# Side-chain swaps in a minibinder against an Enterococcus phosphatase

The target is a protein-tyrosine-phosphatase from Enterococcus.

Target sequence: MTKVLMVCLGNICRSPMAEGLMRDYLAKNHRSDIEVASAATSTWEHGNPVHPGTKKVLTHLGIDTSAMFSTPITTQDFYEYDYIIGMDHQNVADLSARAPQDCKDKVYLYLDVVDGYQGKEIPDPWYTGNFEETYRLLSLGLKPWYEKIK

Starting binder sequence: QNFEDKDVEAARAMIAKLQRALRNIQARMRREGTEDDPEDLARVARLQQWISRLQNFLARVARRRAAQ

Predicted complex (target, then binder):
């Protein structure tokens, strides 16, 4: 069982959307050997449900969000997950600083696997208000991540 | 560990930044007469909601610590 953890600051906008989209993509491609979850780099939203903007996007696609709640990342998560994927450079920096020394190579930037988007970020829709752009950018990564995850 | 203390300090700093952004947008809306513009109203609402969520986080931490 390969385990993938999507991570953003609050775990209510970007990383729940990434989790839902990737889980749906894997199911449609008959991959039952990969598990996807999400977490936060902060405790700001701990225990709170998915943001209405992300819920709207996922619900429109038939993806249920009712079991998704903001969960701060733990040290154990670095050992449990094989891929730990931040949405922006601040996420990756926070993850790298918190990762145990033998887990630092598990930390990735989401768009780094997308041709033409290496080093690019998924903007926080708290600032932009643009959840559709978040969906567009995350969708670009579904196939490349699927092909990278073993 | 002090990750919660770092989150508290970061929340306070973010509230200050968001409050400044809110003042700037509202001053521009008054200056330009766009108080009824839907895009400007949406930006104001998002900033206000973010401030409120961070204030709620700070309040939750304060209540928990006072109960110890």
């Amino acid at each position: 069982m390969t385990k993938v953890l999507m991570v953003c600051l609050g775990n209510i906008c970007r990383s729940p959307m990434a989790e839902g989209l990737m889980r749906d993509y894997l199911a449609k491609n008959h991959r039952s050997d990969i598990e996807v979850a999400s977490a936060a780099t902060s405790t700001w939203e701990h225990g709170n449900p998915v943001h209405p903007g992300t819920k709207k996007v996922l619900t429109h696609l038939g993806i249920d969000t009712s079991a998704m709640f903001s969960t701060p990342i733990t040290t154990q998560d670095f050992y449990e997950y094989d891929y730990i994927i931040g949405m922006d450079h601040q996420n990756v920096a926070d993850l790298s600083a918190r990762a145990p020394q033998d887990c630092k190579d598990k930390v990735y930037l989401y768009l780094d696997v997308v041709d033409g988007y290496q080093g690019k970020e998924i903007p926080d829709p708290w600032y932009t208000g643009n959840f559709e752009e978040t969906y567009r950018l995350l969708s670009l990564g579904l196939k490349p991540w699927y092909e990278k995850i073993k | 560990q002090n990750f919660e203390d770092k989150d508290v300090e970061a929340a306070r700093a973010m509230i200050a930044k968001l409050q400044r952004a809110l003042r700037n947008i509202q001053a521009r809306m008054r200056r330009e007469g766009t108080e009824d513009d839907p895009e400007d109203l949406a930006r104001v609402a998002r900033l206000q909601q973010w401030i409120s969520r961070l204030q709620n986080f700070l309040a939750r931490v304060a209540r928990r610590r006072a109960a110890q």

All structures and outcomes here are computed predictions, and none has been confirmed by experiment.

## 1. p.Asp7Leu

The predicted change in binding for p.Asp7Leu is a large decrease from the template, meaning the best design so far, here the starting binder. Asp7, in binder helix 1, lies against Ser42 and Trp44 of a target loop. It hydrogen-bonds to the side chain and backbone of target Thr43, while its own backbone bonds to Trp44. Leucine is similar in size but lacks polar side-chain atoms, which probably explains why the variant cannot be placed reliably on the target.

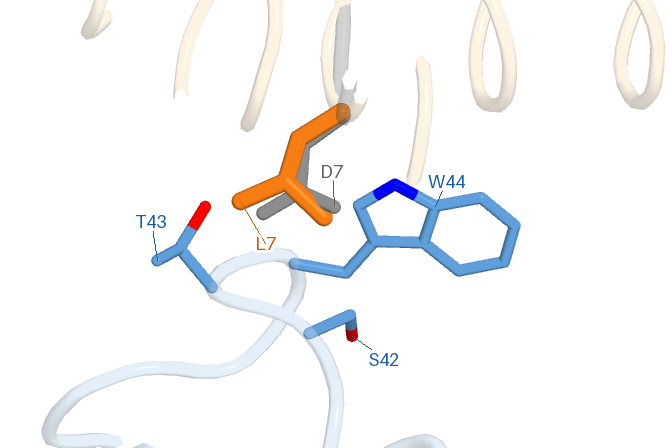
The p.Asp7Leu variant is laid onto the template's pose, with the old side chain gray, the new one orange, and target Ser42, Thr43 and Trp44 blue. These views use one predicted model apiece and draw its polar contacts as dashes; some don't hold up in repeat predictions, and the text doesn't count them.

## 2. p.Phe57Leu

Against the target, the p.Phe57Leu form is predicted to perform far worse than the template. Phe57, in binder helix 2, rests on target Thr43 and Trp44, whereas the leucine variant has no dependable bound arrangement. Leucine is still hydrophobic, so the likely loss is the reach and flat face of the aromatic ring.

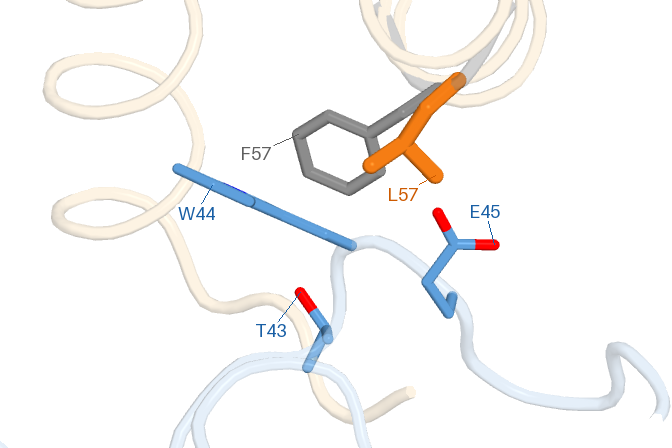
The p.Phe57Leu variant is laid onto the template's pose beside target Thr43, Trp44 and Glu45.

## 3. p.Arg46Lys

In the p.Arg46Lys variant, the modelled hold on the target is far weaker than in the template. Arg46, in binder helix 2, touches the target's loop residue Gly129; with lysine, the binder's placement becomes uncertain. Both side chains are positive, which suggests that arginine's length or its broad guanidinium group supplies something that charge alone does not.

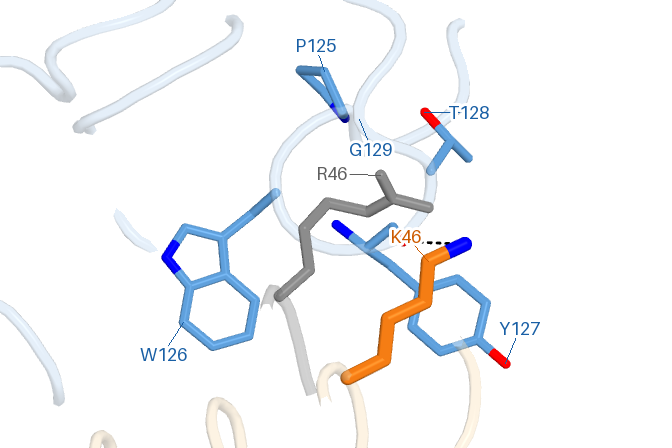
The p.Arg46Lys swap is shown with target Pro125, Trp126, Tyr127, Thr128 and Gly129.

## 4. p.Lys17Val

The p.Lys17Val swap is expected to make the binder less sticky toward the target. Lys17, in binder helix 1, has no consistent target partner in the template, and the variant yields no trustworthy complex, so contacts do not explain the result. Valine's modest tendency to form helices and the loss of a long polar side chain are both possible causes.

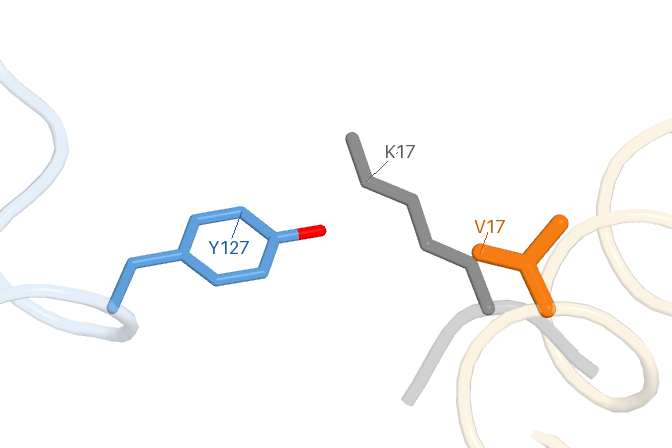
The p.Lys17Val swap is shown with target Tyr127.

## 5. p.Leu54Gly

With p.Leu54Gly, predicted affinity for the target worsens sharply. Leu54, in binder helix 2, presses against target Trp44, and without it no convincing binding mode emerges. Glycine removes the nonpolar side chain and makes the backbone more flexible, so it may both uncover the tryptophan and loosen the helix.

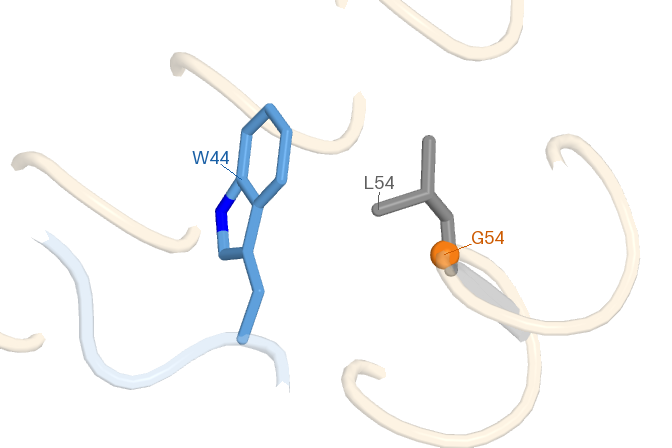
The p.Leu54Gly variant is laid onto the template's pose beside target Trp44.

## 6. p.Leu54Ile

For the binder carrying p.Leu54Ile, the computed association is strongly disfavored relative to the template. Isoleucine matches the size and hydrophobicity of the leucine that meets target Trp44, yet this variant also lacks a reliable placement. Taken with the glycine result, this suggests that binder position 54 needs nonpolar bulk of a particular shape, and that branching next to the backbone suits it poorly.

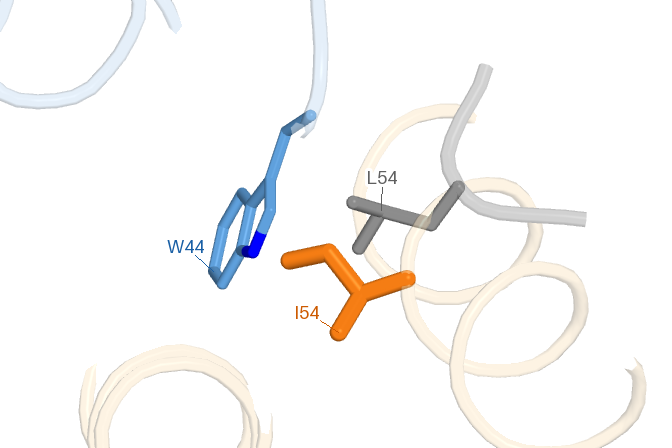
The p.Leu54Ile swap is shown with target Trp44.

## 7. p.Asp7Ser

The predicted change in binding for p.Asp7Ser is a decrease. Binder Asp7 hydrogen-bonds to the target loop at Thr43, but the serine variant is too uncertainly placed to show what replaces that arrangement. The penalty is milder than with leucine, perhaps because a small hydroxyl-bearing residue suits a polar site better, although it lacks aspartate's reach and charge.

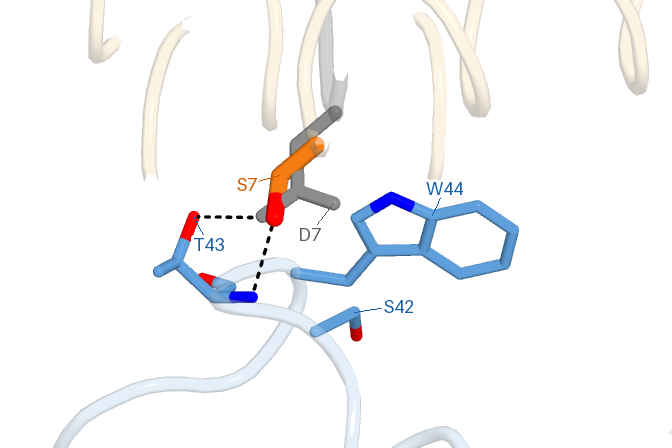
The p.Asp7Ser swap is shown with target Ser42, Thr43 and Trp44.

## 8. p.Ala11Ile

The p.Ala11Ile form is predicted to perform much worse than the template. Ala11, in binder helix 1, meets target Trp44 with only a methyl group for a side chain, implying a close approach. The isoleucine variant gives no well-defined complex, plausibly because the larger, branched residue claims space that the tryptophan needs.

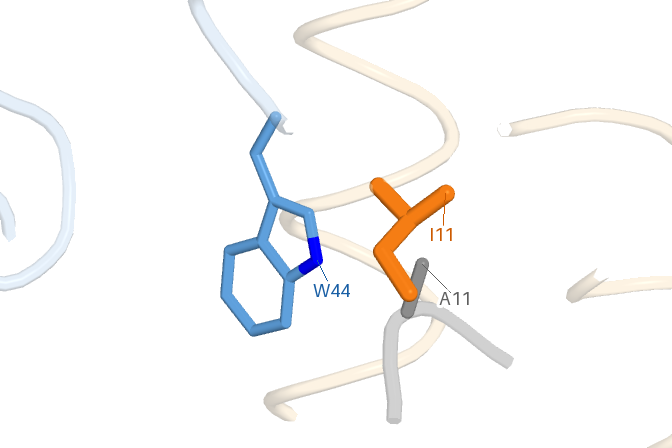
The p.Ala11Ile swap is shown with target Trp44.

## 9. p.Arg53Asp

In the p.Arg53Asp variant, modelled binding is far weaker than in the template. Arg53, in binder helix 2, forms a salt bridge with target Glu45 and lies against target Trp126, linking a loop and a helix of the target. With aspartate, no credible bound position is found. Its short side chain probably reaches neither partner well, and its negative charge may repel Glu45.

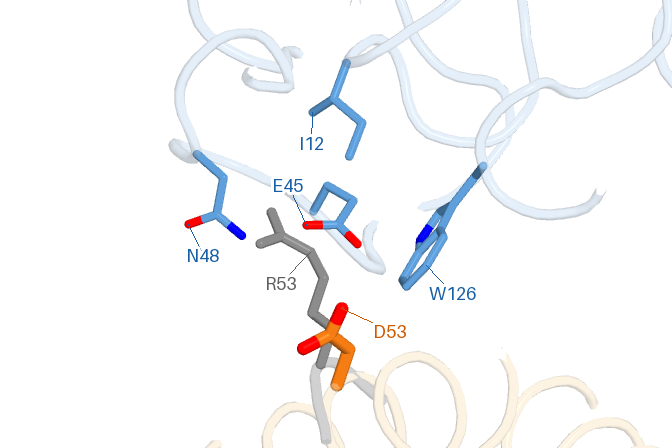
The p.Arg53Asp swap is shown with target Ile12, Glu45, Asn48 and Trp126.

## 10. p.Phe57Tyr

The p.Phe57Tyr swap is expected to make the binder stickier than the template, which is still the starting design. Binder Tyr57 retains phenylalanine's packing against target Thr43 and Trp44 and adds a hydrogen bond to Thr43. The gain probably comes from offering a hydroxyl to a polar neighbor while leaving the ring in place. This variant becomes the template.

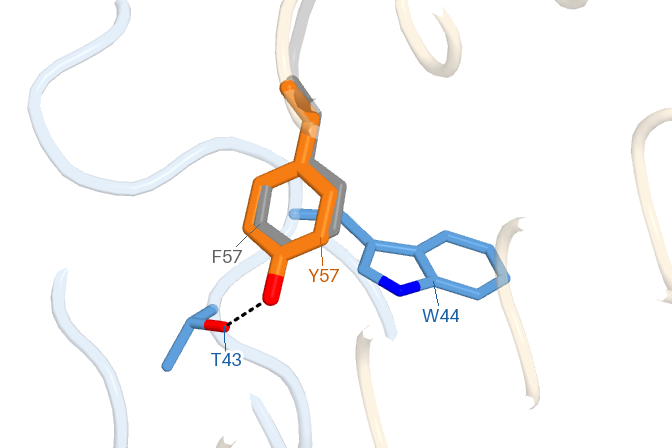
The p.Phe57Tyr swap is shown with target Thr43 and Trp44.

## 11. p.Arg46Lys

With p.Arg46Lys, now made in the Tyr57 template, predicted affinity worsens. Binder Arg46 here sits against target Thr128 and Gly129, whereas lysine only grazes Trp126, Tyr127 and Gly129. The penalty is smaller than in variant 3, but both results suggest that arginine's flat tip fits this stretch of the target better than lysine's compact amino group.

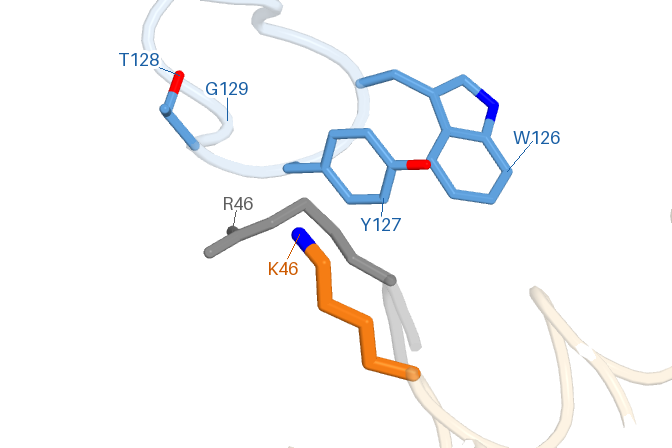
The p.Arg46Lys swap is shown with target Trp126, Tyr127, Thr128 and Gly129.

## 12. p.Ala21Asp

For the binder carrying p.Ala21Asp, the computed association is favored over that of the template. Ala21, in binder helix 1, makes no lasting contact, but aspartate hydrogen-bonds to target Tyr127, and binder Leu47 also comes to rest on that residue. A carboxylate is a good acceptor for a tyrosine hydroxyl and may help position the ring. The new template carries Asp21 and Tyr57.

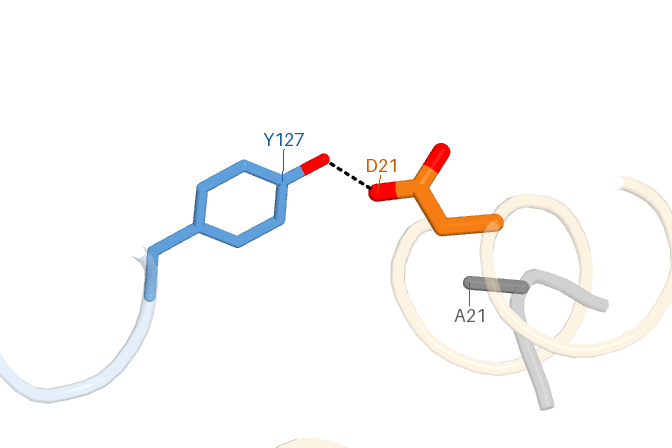
The p.Ala21Asp swap is shown with target Tyr127.

## 13. p.Asp21Phe

The predicted change in binding for p.Asp21Phe is a large decrease. Phenylalanine trades the hydrogen bond to target Tyr127 for nonpolar contact. Meanwhile, binder Leu18 and Leu47 lose their packing against Tyr127, and binder Arg46 loses its hydrogen bond to that residue's backbone. The bulky ring seems to gain its own contact at its neighbors' expense, and Asp21 stays.

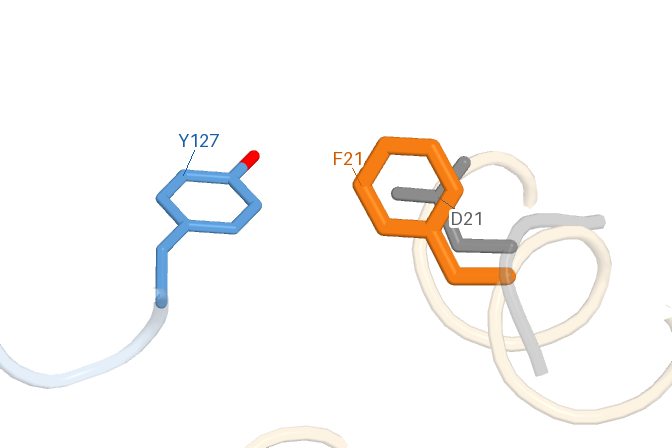
The p.Asp21Phe swap is shown with target Tyr127.

## 14. p.Tyr57Glu

Against the target, the p.Tyr57Glu form is predicted to perform far worse than the template. Binder Tyr57 covers target Thr43 and Trp44 and bonds to the threonine, while the glutamate variant cannot be positioned with confidence. Glutamate can accept hydrogen bonds but, like leucine, has no ring. All the residues tried here point to aromatic packing as the main need, with the hydroxyl an added benefit.

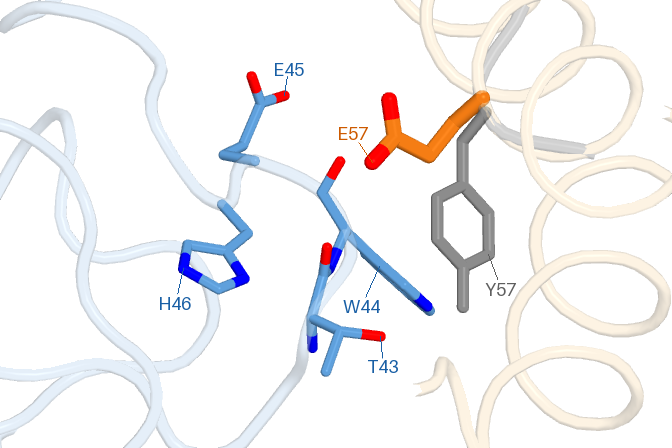
The p.Tyr57Glu variant is laid onto the template's pose beside target Thr43, Trp44, Glu45 and His46.

## 15. p.Gln49Glu

In the p.Gln49Glu variant, modelled binding is stronger than in the template. Position 49, in binder helix 2, lies against target Trp126 both before and after the swap, while binder Leu18 and Leu47 lose their packing against target Tyr127. These contacts do not explain the gain. Since the shape hardly changes, the new charge may be responsible, perhaps by steadying binder Arg46 and Arg53, each about a helical turn away. Glu49 joins Asp21 and Tyr57 in the template.

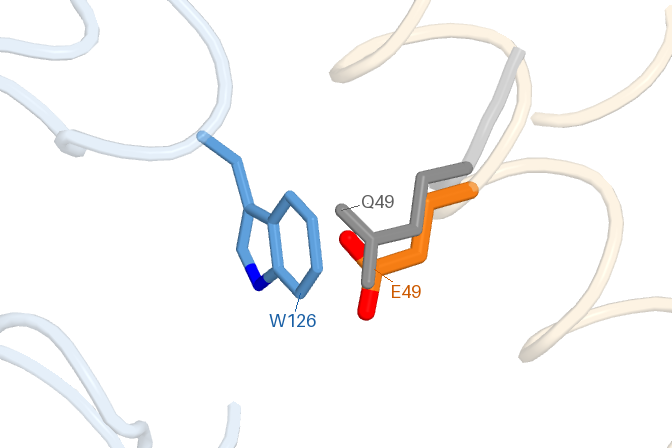
The p.Gln49Glu swap is shown with target Trp126.

## 16. p.Arg43Phe

The p.Arg43Phe swap is expected to leave the binder about as sticky as the template. Arg43, in binder helix 2, has no regular target partner, whereas phenylalanine reaches target Tyr127. Binder Leu18 gains packing and binder Asp21 a hydrogen bond with the same tyrosine. Binder Arg46, however, gives up its packing and backbone bond with target Trp126 and bonds to the backbone of Thr128. The gains and losses may cancel, and the swap is not kept.

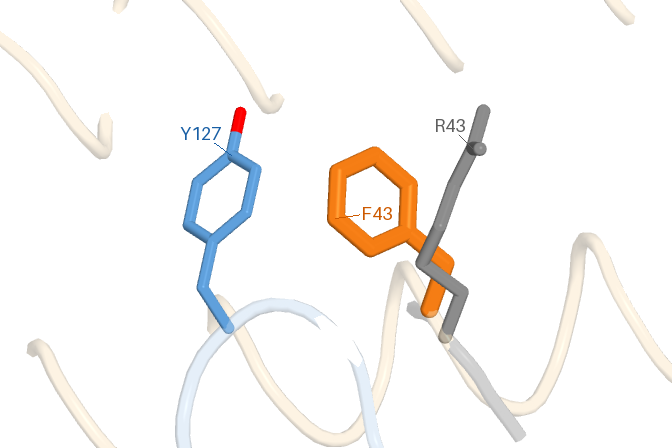
The p.Arg43Phe swap is shown with target Tyr127.

## 17. p.Phe3Gln

With p.Phe3Gln, predicted affinity is roughly maintained. Phe3, near the start of binder helix 1, leans on Arg98 in a target helix, and glutamine does the same. This contact apparently does not require an aromatic ring. The template keeps Phe3.

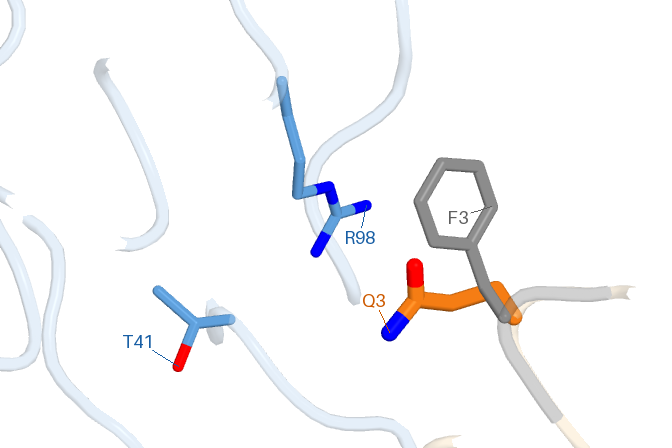
The p.Phe3Gln swap is shown with target Thr41 and Arg98.

## 18. p.Leu18Val

For the binder carrying p.Leu18Val, the computed association is about on par with the template. In binder helix 1, both leucine and valine merely brush target Tyr127, so shortening the side chain probably costs little. Binder Asp21 gains a hydrogen bond to Tyr127 without a clear overall benefit, and Leu18 is retained.

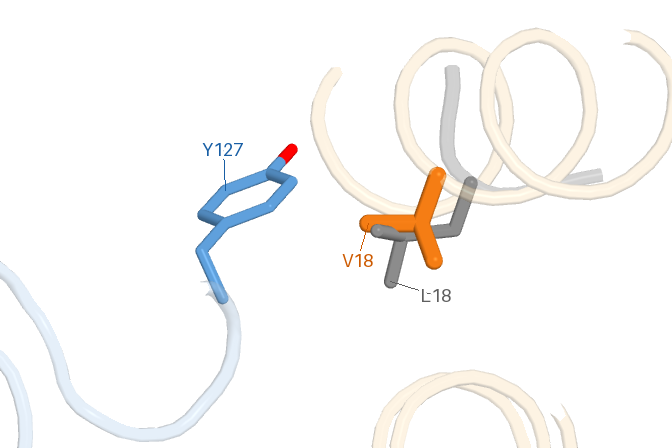
The p.Leu18Val swap is shown with target Tyr127.

## The resulting design

The best design of the series is p.Ala21Asp/p.Gln49Glu/p.Phe57Tyr. It is predicted to bind far better than the starting binder, and its interface is modelled with confidence.

Final binder sequence: QNFEDKDVEAARAMIAKLQRDLRNIQARMRREGTEDDPEDLARVARLQEWISRLQNYLARVARRRAAQ

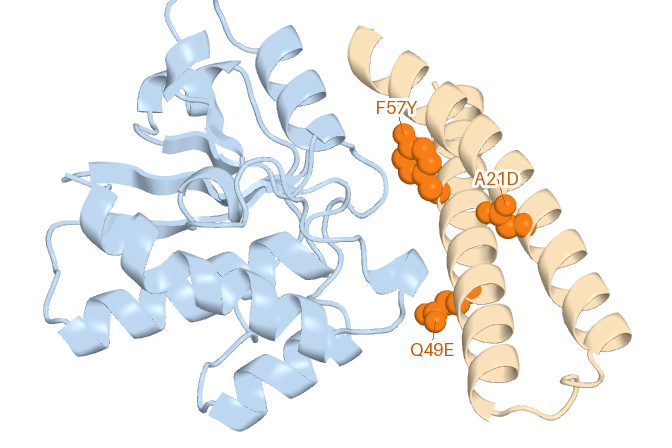
The whole final complex is shown with the target pale blue, the binder pale orange, and the side chains of p.Ala21Asp/p.Gln49Glu/p.Phe57Tyr as orange spheres.

## What this target wants from a binder

At the target loop from Ser42 to Glu45, the predictions favor a closely fitted nonpolar surface edged with polar partners. Binder Ala11, Met14, Leu54 and Tyr57 surround target Trp44. The preferred side chains are a small one at 11, leucine at 54 and an aromatic ring at 57, best with a hydroxyl for target Thr43. Aspartate at binder position 7 also bonds to Thr43, and arginine at 53 pairs with target Glu45.

At target Trp126 to Gly129, the predictions favor arginine at binder position 46, which bonds to the target backbone, and acidic residues at 21 and 49. Binder Trp50 lies against target Trp126 and Tyr127, although, like Met14, it is never varied. The bond from binder Asp21 to Tyr127 comes and goes among the models, and in the final complex binder Lys17 bonds to that tyrosine instead. Binder positions 3, 18 and 43 each tolerate the one alternative tried.

The predictions disfavor added bulk at binder position 11, a large ring at 21, and loss of the carboxylate at 7 or the ring at 57. They also disfavor valine at 17, charge reversal at 53 and glycine at 54. Even the conservative choices of lysine at 46 and isoleucine at 54 lower predicted binding, which suggests that this target asks for matching shape as well as matching charge and hydrophobicity.